Redesigning an antibody against the molybdopterin synthase sulfur carrier subunit

A phenylalanine on a beta strand was the landmark of this site on the molybdopterin synthase sulfur carrier subunit from the FCB group. It belonged to a hydrophobic patch, while arginines and acidic loops supplied much of the remaining surface. All structures and binding changes here came from computer prediction, with nothing measured at the bench.

Target sequence: MKLRVLFFAACREITGTRELEIEVADGSNVGDLRRDLGERFPALKRMGSALSAAVNADYCGDSVVLVEGDEVSFLPPVSGG

Starting antibody Fv: VH: EVQLVESGGGLIQPGGSLRLSCAASGLTLRYESISWVRQAPGKGLEWVSVISSRDKTHYADSVKGRFTISRDNSKNTLYLQMNSLRAEDTAVYYCARFRPGEDSWGQGTLVTVSS VL: DIQMTQSPSSLSASVGDRVTITCQASQDVLDGLNWYQQKPGKAPKLLIYDATTLHTGVPSRFSGSGSGTDFTFTISSLQPEDIATYYCQQGLTKSKTFGQGTRLEIK

In silico complex, binder last:
């Protein structure tokens, strides 16, 4: 399945793009996508647990299963709320 | 070419109901996050609601509980059901897809809420 | 929802002037900030996304800067066709909130 991945701030700097289309196996979860992106962009991997994920702008954990059409975002920590 | 075409606007009394439609072509709504945005005459843009590819919905506080966003994937059409309409809901209503570097907007449909 | 506050609400400038509009978010939106141009009777047009990136076909006199909560939009040399209302919009969260707009006029 094809996914649209969005990168903000430091993540955009690391990847060189705001948006990336990536193909993953059907049934992949956020953790699988995070791993694939970390292999492609080692600086994302080095962010570790500081790198947050969101699906359709809802923050989520790595166990969330992805479906086609999902917009997945990877974000550095935001300043106070 | 992506096209979004709104319809269903008109004149309605306070307390009334109206359903707007947004017909899409050049994209498949099933796989998109699509929003409604409105603009009162002479005023600024106000984001109203979004539906995600997973049918999760979110609403601006000003319309929460009164408006319902939905879509019919078989007709590739987005809807906004507006209930308990108030004078301040008078606006041009746009459907829009926000995509980094590539937005799509309809032409808008006018809703007038007046006695 | 994140509030977006633009300044000024309106301004007049001469052709050739440098024009600056600011936008302040009530919360950190990272670089998820967009700028739109709207001419009367038309839908808004995206000019700048991700705070600094020009949308395809947008003239280079338009630029954006900032991150976090404070953002700036600049027209380096105002042209007659730039008469419009300009909006910032945060794109970080699912509620894609807009600033109140800045009406730009040529004097």
């Amino acid at each position: 399945m094809k996914l649209r991945v969005l990168f903000f701030a430091a993540c955009r700097e690391i990847t060189g793009t705001r948006e990336l289309e990536i193909e993953v196996a059907d049934g992949s979860n956020v953790g699988d996508l995070r791993r694939d992106l970390g292999e492609r962009f080692p600086a994302l991997k080095r962010m570790g647990s500081a790198l947050s994920a969101a699906v359709n702008a809802d923050y989520c954990g790595d166990s969330v299963v992805l479906v086609e059409g999902d917009e997945v975002s990877f974000l550095p920590p935001v300043s106070g709320g | 070419e992506v096209q979004l075409v709104e319809s269903g606007g008109g004149l309605i009394q306070p307390g009334g109901s109206l359903r707007l439609s947004c017909a899409a072509s050049g994209l498949t709504l099933r796989y998109e996050s699509i929003s409604w945005v409105r603009q009162a005459p002479g005023k600024g843009l106000e984001w109203v609601s979004v539906i995600s590819s997973r049918d999760k919905t979110h609403y601006a506080d000003s319309v929460k509980g009164r408006f319902t966003i939905s879509r019919d994937n078989s007709k590739n059409t987005l809807y906004l059901q507006m209930n308990s309409l108030r004078a301040e809901d008078t606006a041009v209503y746009y459907c829009a897809r926000f995509r980094p570097g590539e937005d799509s907007w309809g032409q808008g449909t006018l809703v007038t809420v007046s006695s | 929802d994140i509030q977006m506050t633009q300044s000024p609400s309106s301004l007049s400038a001469s052709v050739g002037d440098r024009v600056t509009i600011t936008c302040q978010a009530s919360q950190d939106v990272l670089d998820g900030l967009n700028w739109y141009q709207q001419k009367p009777g038309k839908a808004p047009k995206l000019l700048i996304y991700d705070a600094t990136t020009l949308h395809t076909g947008v003239p280079s006199r338009f630029s954006g800067s900032g991150s976090g909560t404070d953002f700036t939009f600049t027209i380096s040399s105002l042209q007659p066709e730039d008469i419009a209302t300009y909006y910032c919009q945060q794109g970080l969260t699912k509620s894609k909130t807009f600033g109140q707009g800045t009406r730009l006029e040529i004097k």

Numbering runs sequentially along each chain rather than following an antibody scheme. Each variant was built on and compared with the working design, meaning the best so far.

The first swap was light-chain Gly32→Asp in CDR-L1, where glycine only grazed that phenylalanine, target Phe8. Predicted binding hardly changed. The aspartate lay against Phe8 and formed a salt bridge with target Arg18, but a light-chain hydrogen bond to target Arg12 disappeared, perhaps offsetting the gain.

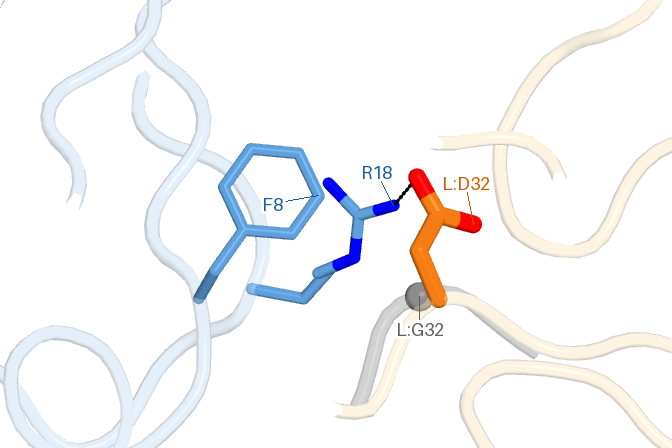
Light-chain Gly32→Asp, with the old residue gray, the new one orange, and target Phe8 and Arg18 blue. Here and below, any dashes link polar atoms that lie close in one sampled model; a bond that most other predictions lack is treated as absent in the text.

Next came heavy-chain Tyr31→Pro with light-chain Asp28→Ser and Asp31→Glu. Tyr31 had rested on target Glu68 and Gly69, Asp28 had hydrogen-bonded to target Ser79, and Asp31 had paired with target Arg12. This variant ranked about level, so the starting design stayed. Glutamate preserved the salt bridge, while the Glu68 contact and Ser79 bonds were lost at little apparent cost.

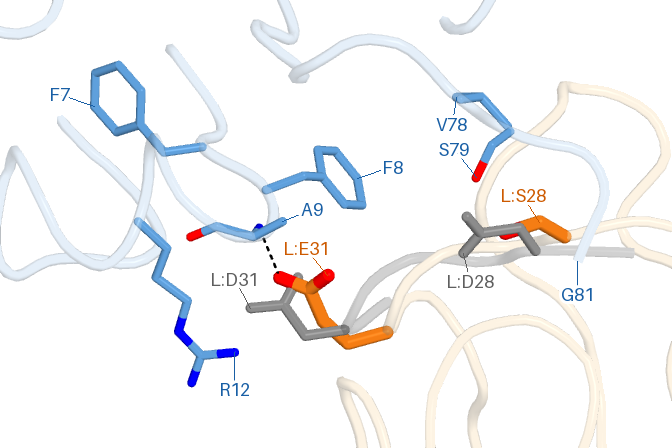
Light-chain Asp31→Glu and Asp28→Ser near target Phe8, Ala9, Arg12, Val78 and Ser79.

Heavy-chain Glu32→Arg reversed the charge of a CDR-H1 residue with no consistent target contact. The swap was predicted to improve binding and was kept. Arg32 sat near target Arg4, a like charge, so its own contacts did not explain the gain. The benefit may have been indirect, since heavy-chain Arg97 acquired a salt bridge to target Glu71.

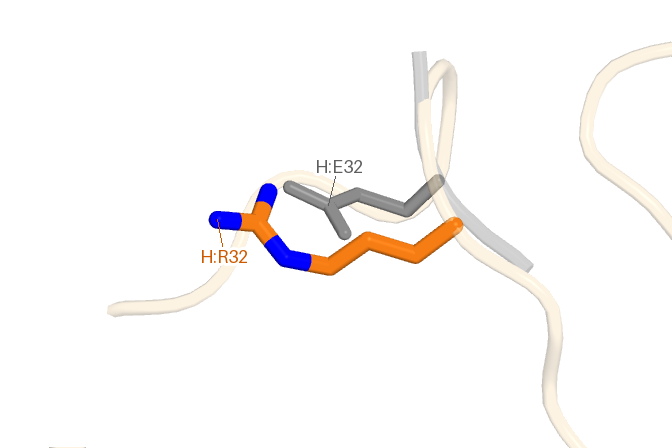
Heavy-chain Glu32→Arg, with no target residue close enough to draw.

Light-chain Gly32→Gln and Tyr49→Gln changed the glycine beside target Phe8 and a framework tyrosine lying against target Arg18. The pair ranked better and entered the working design. Gln32 now pressed on Phe8, Gln49 still met Arg18, and light-chain Thr53 gained a hydrogen bond to target Arg12. Filling the space beside Phe8 with a neutral side chain may have helped, though neither swap was tested alone.

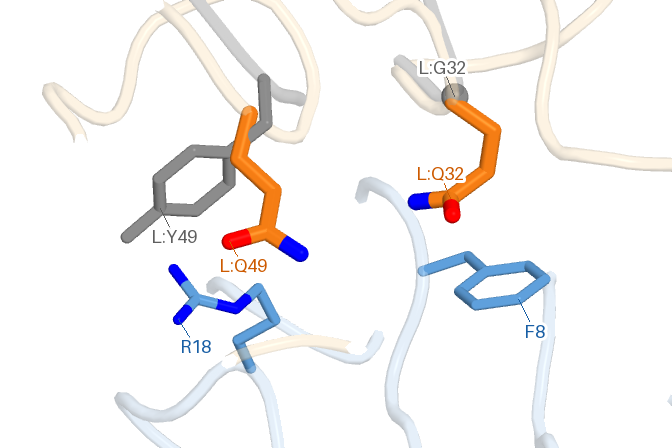
Light-chain Tyr49→Gln and Gly32→Gln with target Phe8 and Arg18.

Heavy-chain Tyr31→Asn removed the ring over target Glu68 and Gly69, while light-chain Gln49→Tyr restored the one at target Arg18. The ranking was essentially unchanged, and neither swap was adopted. Asn31 retained only Gly69, and Tyr49 touched Arg18 as glutamine had, suggesting some tolerance at both positions.

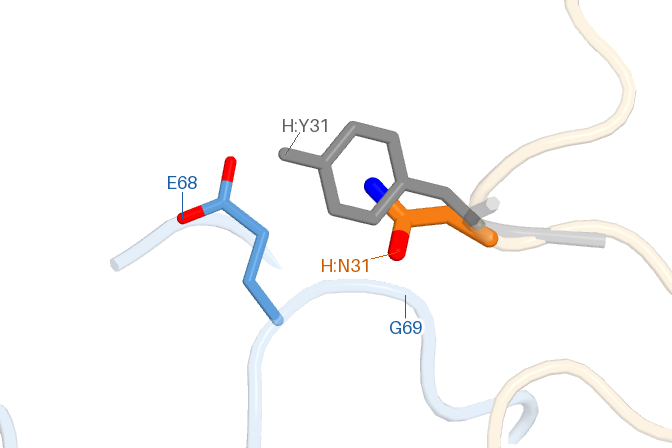
Heavy-chain Tyr31→Asn beside target Glu68 and Gly69.

Heavy-chain Ser52→Phe enlarged a CDR-H2 residue touching target Asn56, and light-chain Gly91→Trp enlarged a CDR-L3 residue without a regular partner. The result was a far poorer predicted binder. Phe52 added target Ala57 and Trp91 reached target Phe8, but light-chain Leu30 lost Phe8 and light-chain Asp28 sat less closely against target Ser79. The added bulk may have disturbed neighbouring loops.

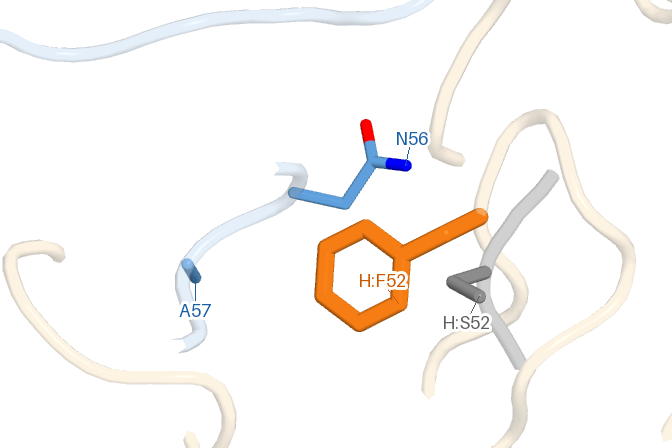
Heavy-chain Ser52→Phe beside target Asn56 and Ala57.

Heavy-chain Arg97→Gly, near target Arg4, was combined with light-chain Leu92→Phe, on target Phe8. This variant ranked far worse. Phe92 touched target Phe8, Leu75 and Val78, and a like-charge pairing was gone, yet light-chain packing on target Ala9, Asp58 and Ser79 thinned. Glycine may have loosened CDR-H3, or the larger ring may have displaced its neighbours.

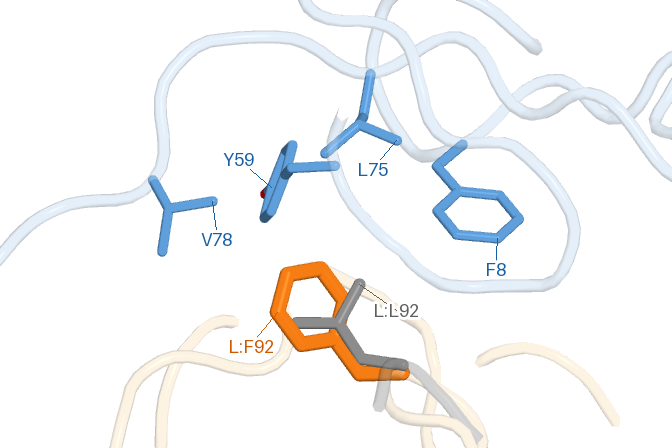
Light-chain Leu92→Phe among target Phe8, Tyr59, Leu75 and Val78.

Another variant joined heavy-chain Arg54→Lys to light-chain Thr93→Leu and Lys94→Leu. Arg54 had bridged to target Asp70, hydrogen-bonded to the target's Val65 backbone and leaned on its Val67. Thr93 had skimmed target Ala57, and Lys94 had paired with target Asp58. Together the swaps were predicted to impair binding severely, and the antibody could not be placed reliably. Disturbing two salt bridges at once was a plausible cause.

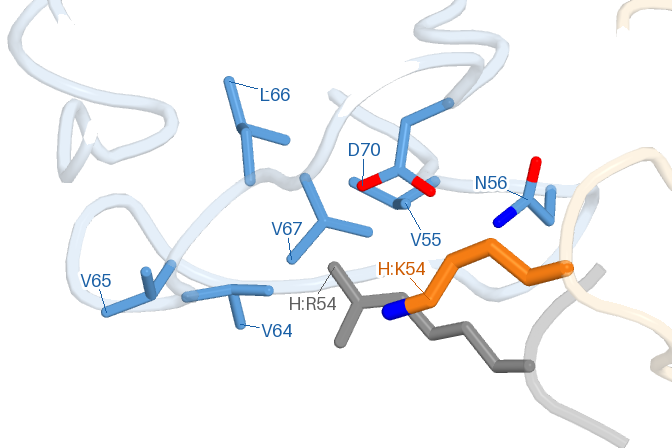
Heavy-chain Arg54→Lys near target Val65, Val67 and Asp70.

Heavy-chain Tyr31→Pro, Arg54→Pro and Arg99→Tyr altered all three heavy-chain loops, at residues that had faced target Glu68, Asp70 and Arg4, respectively. The variant ranked much worse. With no trustworthy pose, the cause remained uncertain, although proline could not have reproduced the polar bonds of Arg54 and might have distorted CDR-H2.

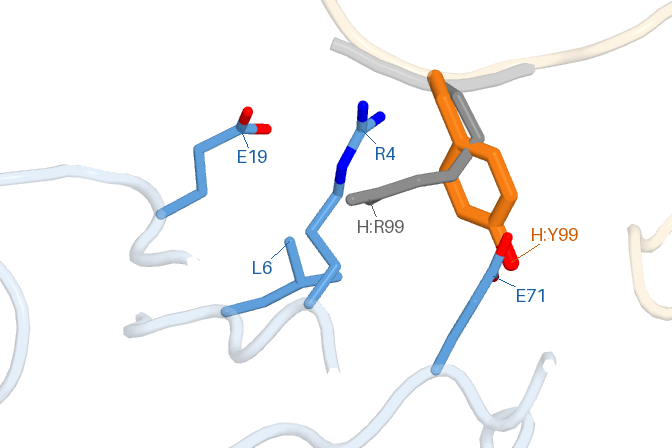
Heavy-chain Arg99→Tyr, overlaid on the working design's pose, near target Arg4, Leu6, Glu19 and Glu71.

Heavy-chain Arg54→Thr and light-chain Asp31→Ile replaced salt-bridge partners of target Asp70 and Arg12. This was a much poorer predicted binder, with no convincing docked arrangement. Neutral side chains presumably left both target charges less well matched, though the two effects could not be separated.

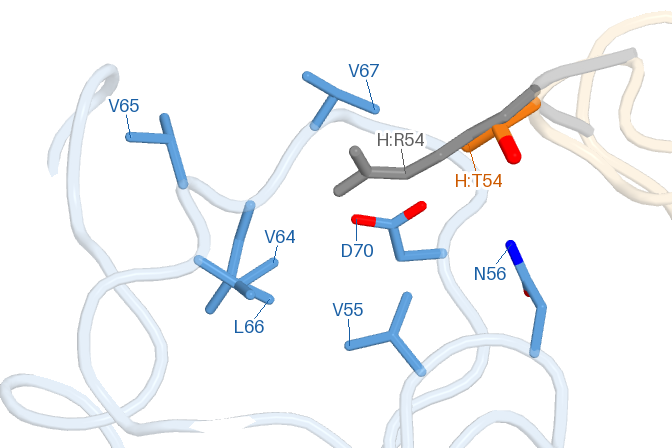
Heavy-chain Arg54→Thr, overlaid on the working design's pose, near target Val65, Val67 and Asp70.

Heavy-chain Ser52→Phe was then combined with light-chain Gln49→Tyr and Thr93→Ile. The old residues had touched target Asn56, Arg18 and, faintly, Ala57. The variant ranked better and became the working design. Phe52 spread across target Asn56, Ala57 and Glu71, Ile93 settled against target Ala57 and Tyr59, and Tyr49 stayed on Arg18. Heavy-chain His58 also gained a hydrogen bond to the Asn56 backbone. Fuller packing around this target loop probably helped, and the result cast suspicion on light-chain Trp91 in the earlier Phe52 variant.

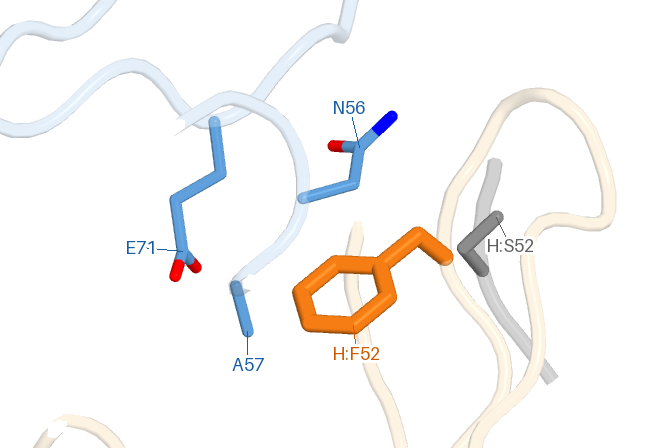
Heavy-chain Ser52→Phe with target Asn56, Ala57 and Glu71.

Heavy-chain Tyr31→Asn, His58→Leu and Arg97→Tyr followed. Tyr31 had covered target Glu68 and Gly69, His58 had engaged target Asn56 through Asp58, and Arg97 had lain near target Arg4. The combination was predicted to impair binding greatly. Leu58 and Tyr97 found no lasting partners, while Asn31 now bonded to Asn56, suggesting that the heavy chain had shifted. Since Asn31 had been tolerated before, the other swaps were likelier causes.

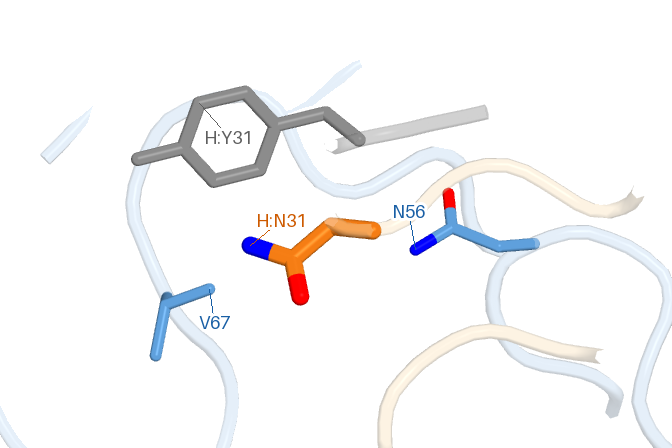
Heavy-chain Tyr31→Asn near target Asn56 and Val67, with the working design overlaid on the variant's pose.

Heavy-chain Pro100→Glu and light-chain Gln32→Trp changed residues resting on target Arg18 and Phe8, respectively. The pair ranked far worse. Trp32 kept the Phe8 contact and its neighbours added more, but Glu100 landed near target Glu19. Repulsion between the acids, or losing proline's rigidity in CDR-H3, may have outweighed the packing, though the tryptophan could also have contributed.

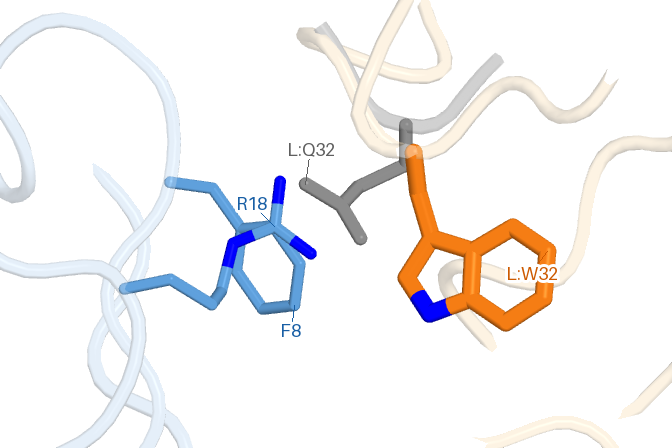
Light-chain Gln32→Trp beside target Phe8 and Arg18.

Heavy-chain His58→Tyr came with light-chain Leu30→Arg and Asp50→Ile. His58 had bonded to target Asn56, Leu30 had nestled among target Ala9, Leu75, Pro76 and Val78, and Asp50 had bridged to target Arg12 and Arg18. The variant was a far poorer predicted binder and yielded no dependable pose. Putting a charge on a hydrophobic patch and a hydrocarbon between arginines probably mismatched both surfaces.

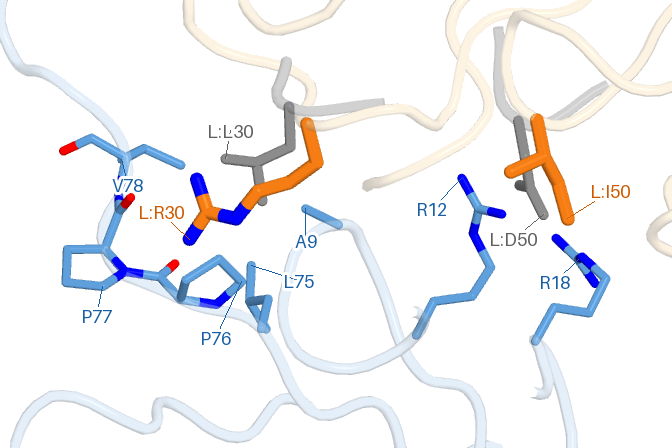
Light-chain Leu30→Arg and Asp50→Ile, overlaid on the working design's pose, near target Arg12, Arg18, Leu75 and Val78.

Heavy-chain Arg54→Val, on its own, replaced the side chain engaging target Val65, Val67 and Asp70. It ranked worse. Valine touched target Gly69 and Asp70 but made neither the salt bridge nor the backbone hydrogen bond, suggesting that arginine's reach and guanidinium group mattered here.

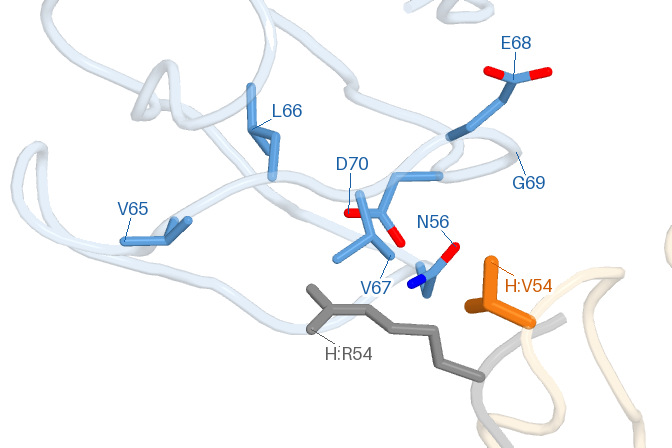
Heavy-chain Arg54→Val near target Val65, Val67, Gly69 and Asp70.

The best design overall carried heavy-chain Glu32→Arg and Ser52→Phe with light-chain Gly32→Gln and Thr93→Ile, light-chain position 49 having returned to tyrosine. It ranked far better than the start, and its interface was predicted with confidence.

Final sequence: VH: EVQLVESGGGLIQPGGSLRLSCAASGLTLRYRSISWVRQAPGKGLEWVSVIFSRDKTHYADSVKGRFTISRDNSKNTLYLQMNSLRAEDTAVYYCARFRPGEDSWGQGTLVTVSS VL: DIQMTQSPSSLSASVGDRVTITCQASQDVLDQLNWYQQKPGKAPKLLIYDATTLHTGVPSRFSGSGSGTDFTFTISSLQPEDIATYYCQQGLIKSKTFGQGTRLEIK

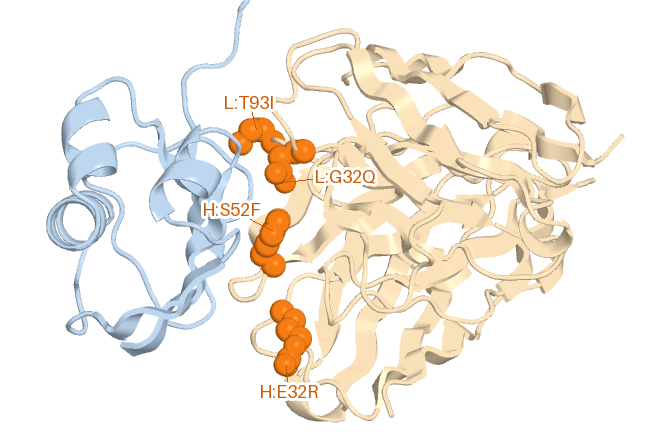
The final complex, with the target pale blue, the antibody pale orange and the changed side chains as orange spheres.

For this target, the predictions favored matching each patch's chemistry. The acidic loops suited basic partners, most clearly heavy-chain Arg54 at target Asp70, with heavy-chain Lys56 and light-chain Lys94 at target Asp58. Target Arg12 and Arg18 suited acids at light-chain positions 31 and 50. The patch around target Phe8 and Leu75 suited light-chain leucines at 30 and 92, with a neutral glutamine at 32. Along the target's Asn56 to Tyr59 loop, the preferred combination was heavy-chain Phe52 and His58 with light-chain Ile93. Arginine was also favored over glutamate at heavy-chain position 32.

The predictions argued against replacing heavy-chain Arg54. Less certainly, because those swaps came in groups, they also discouraged removing other salt bridges, charging the hydrophobic patch, crowding target Phe8 with larger aromatic rings, and altering heavy-chain Arg97 or Pro100.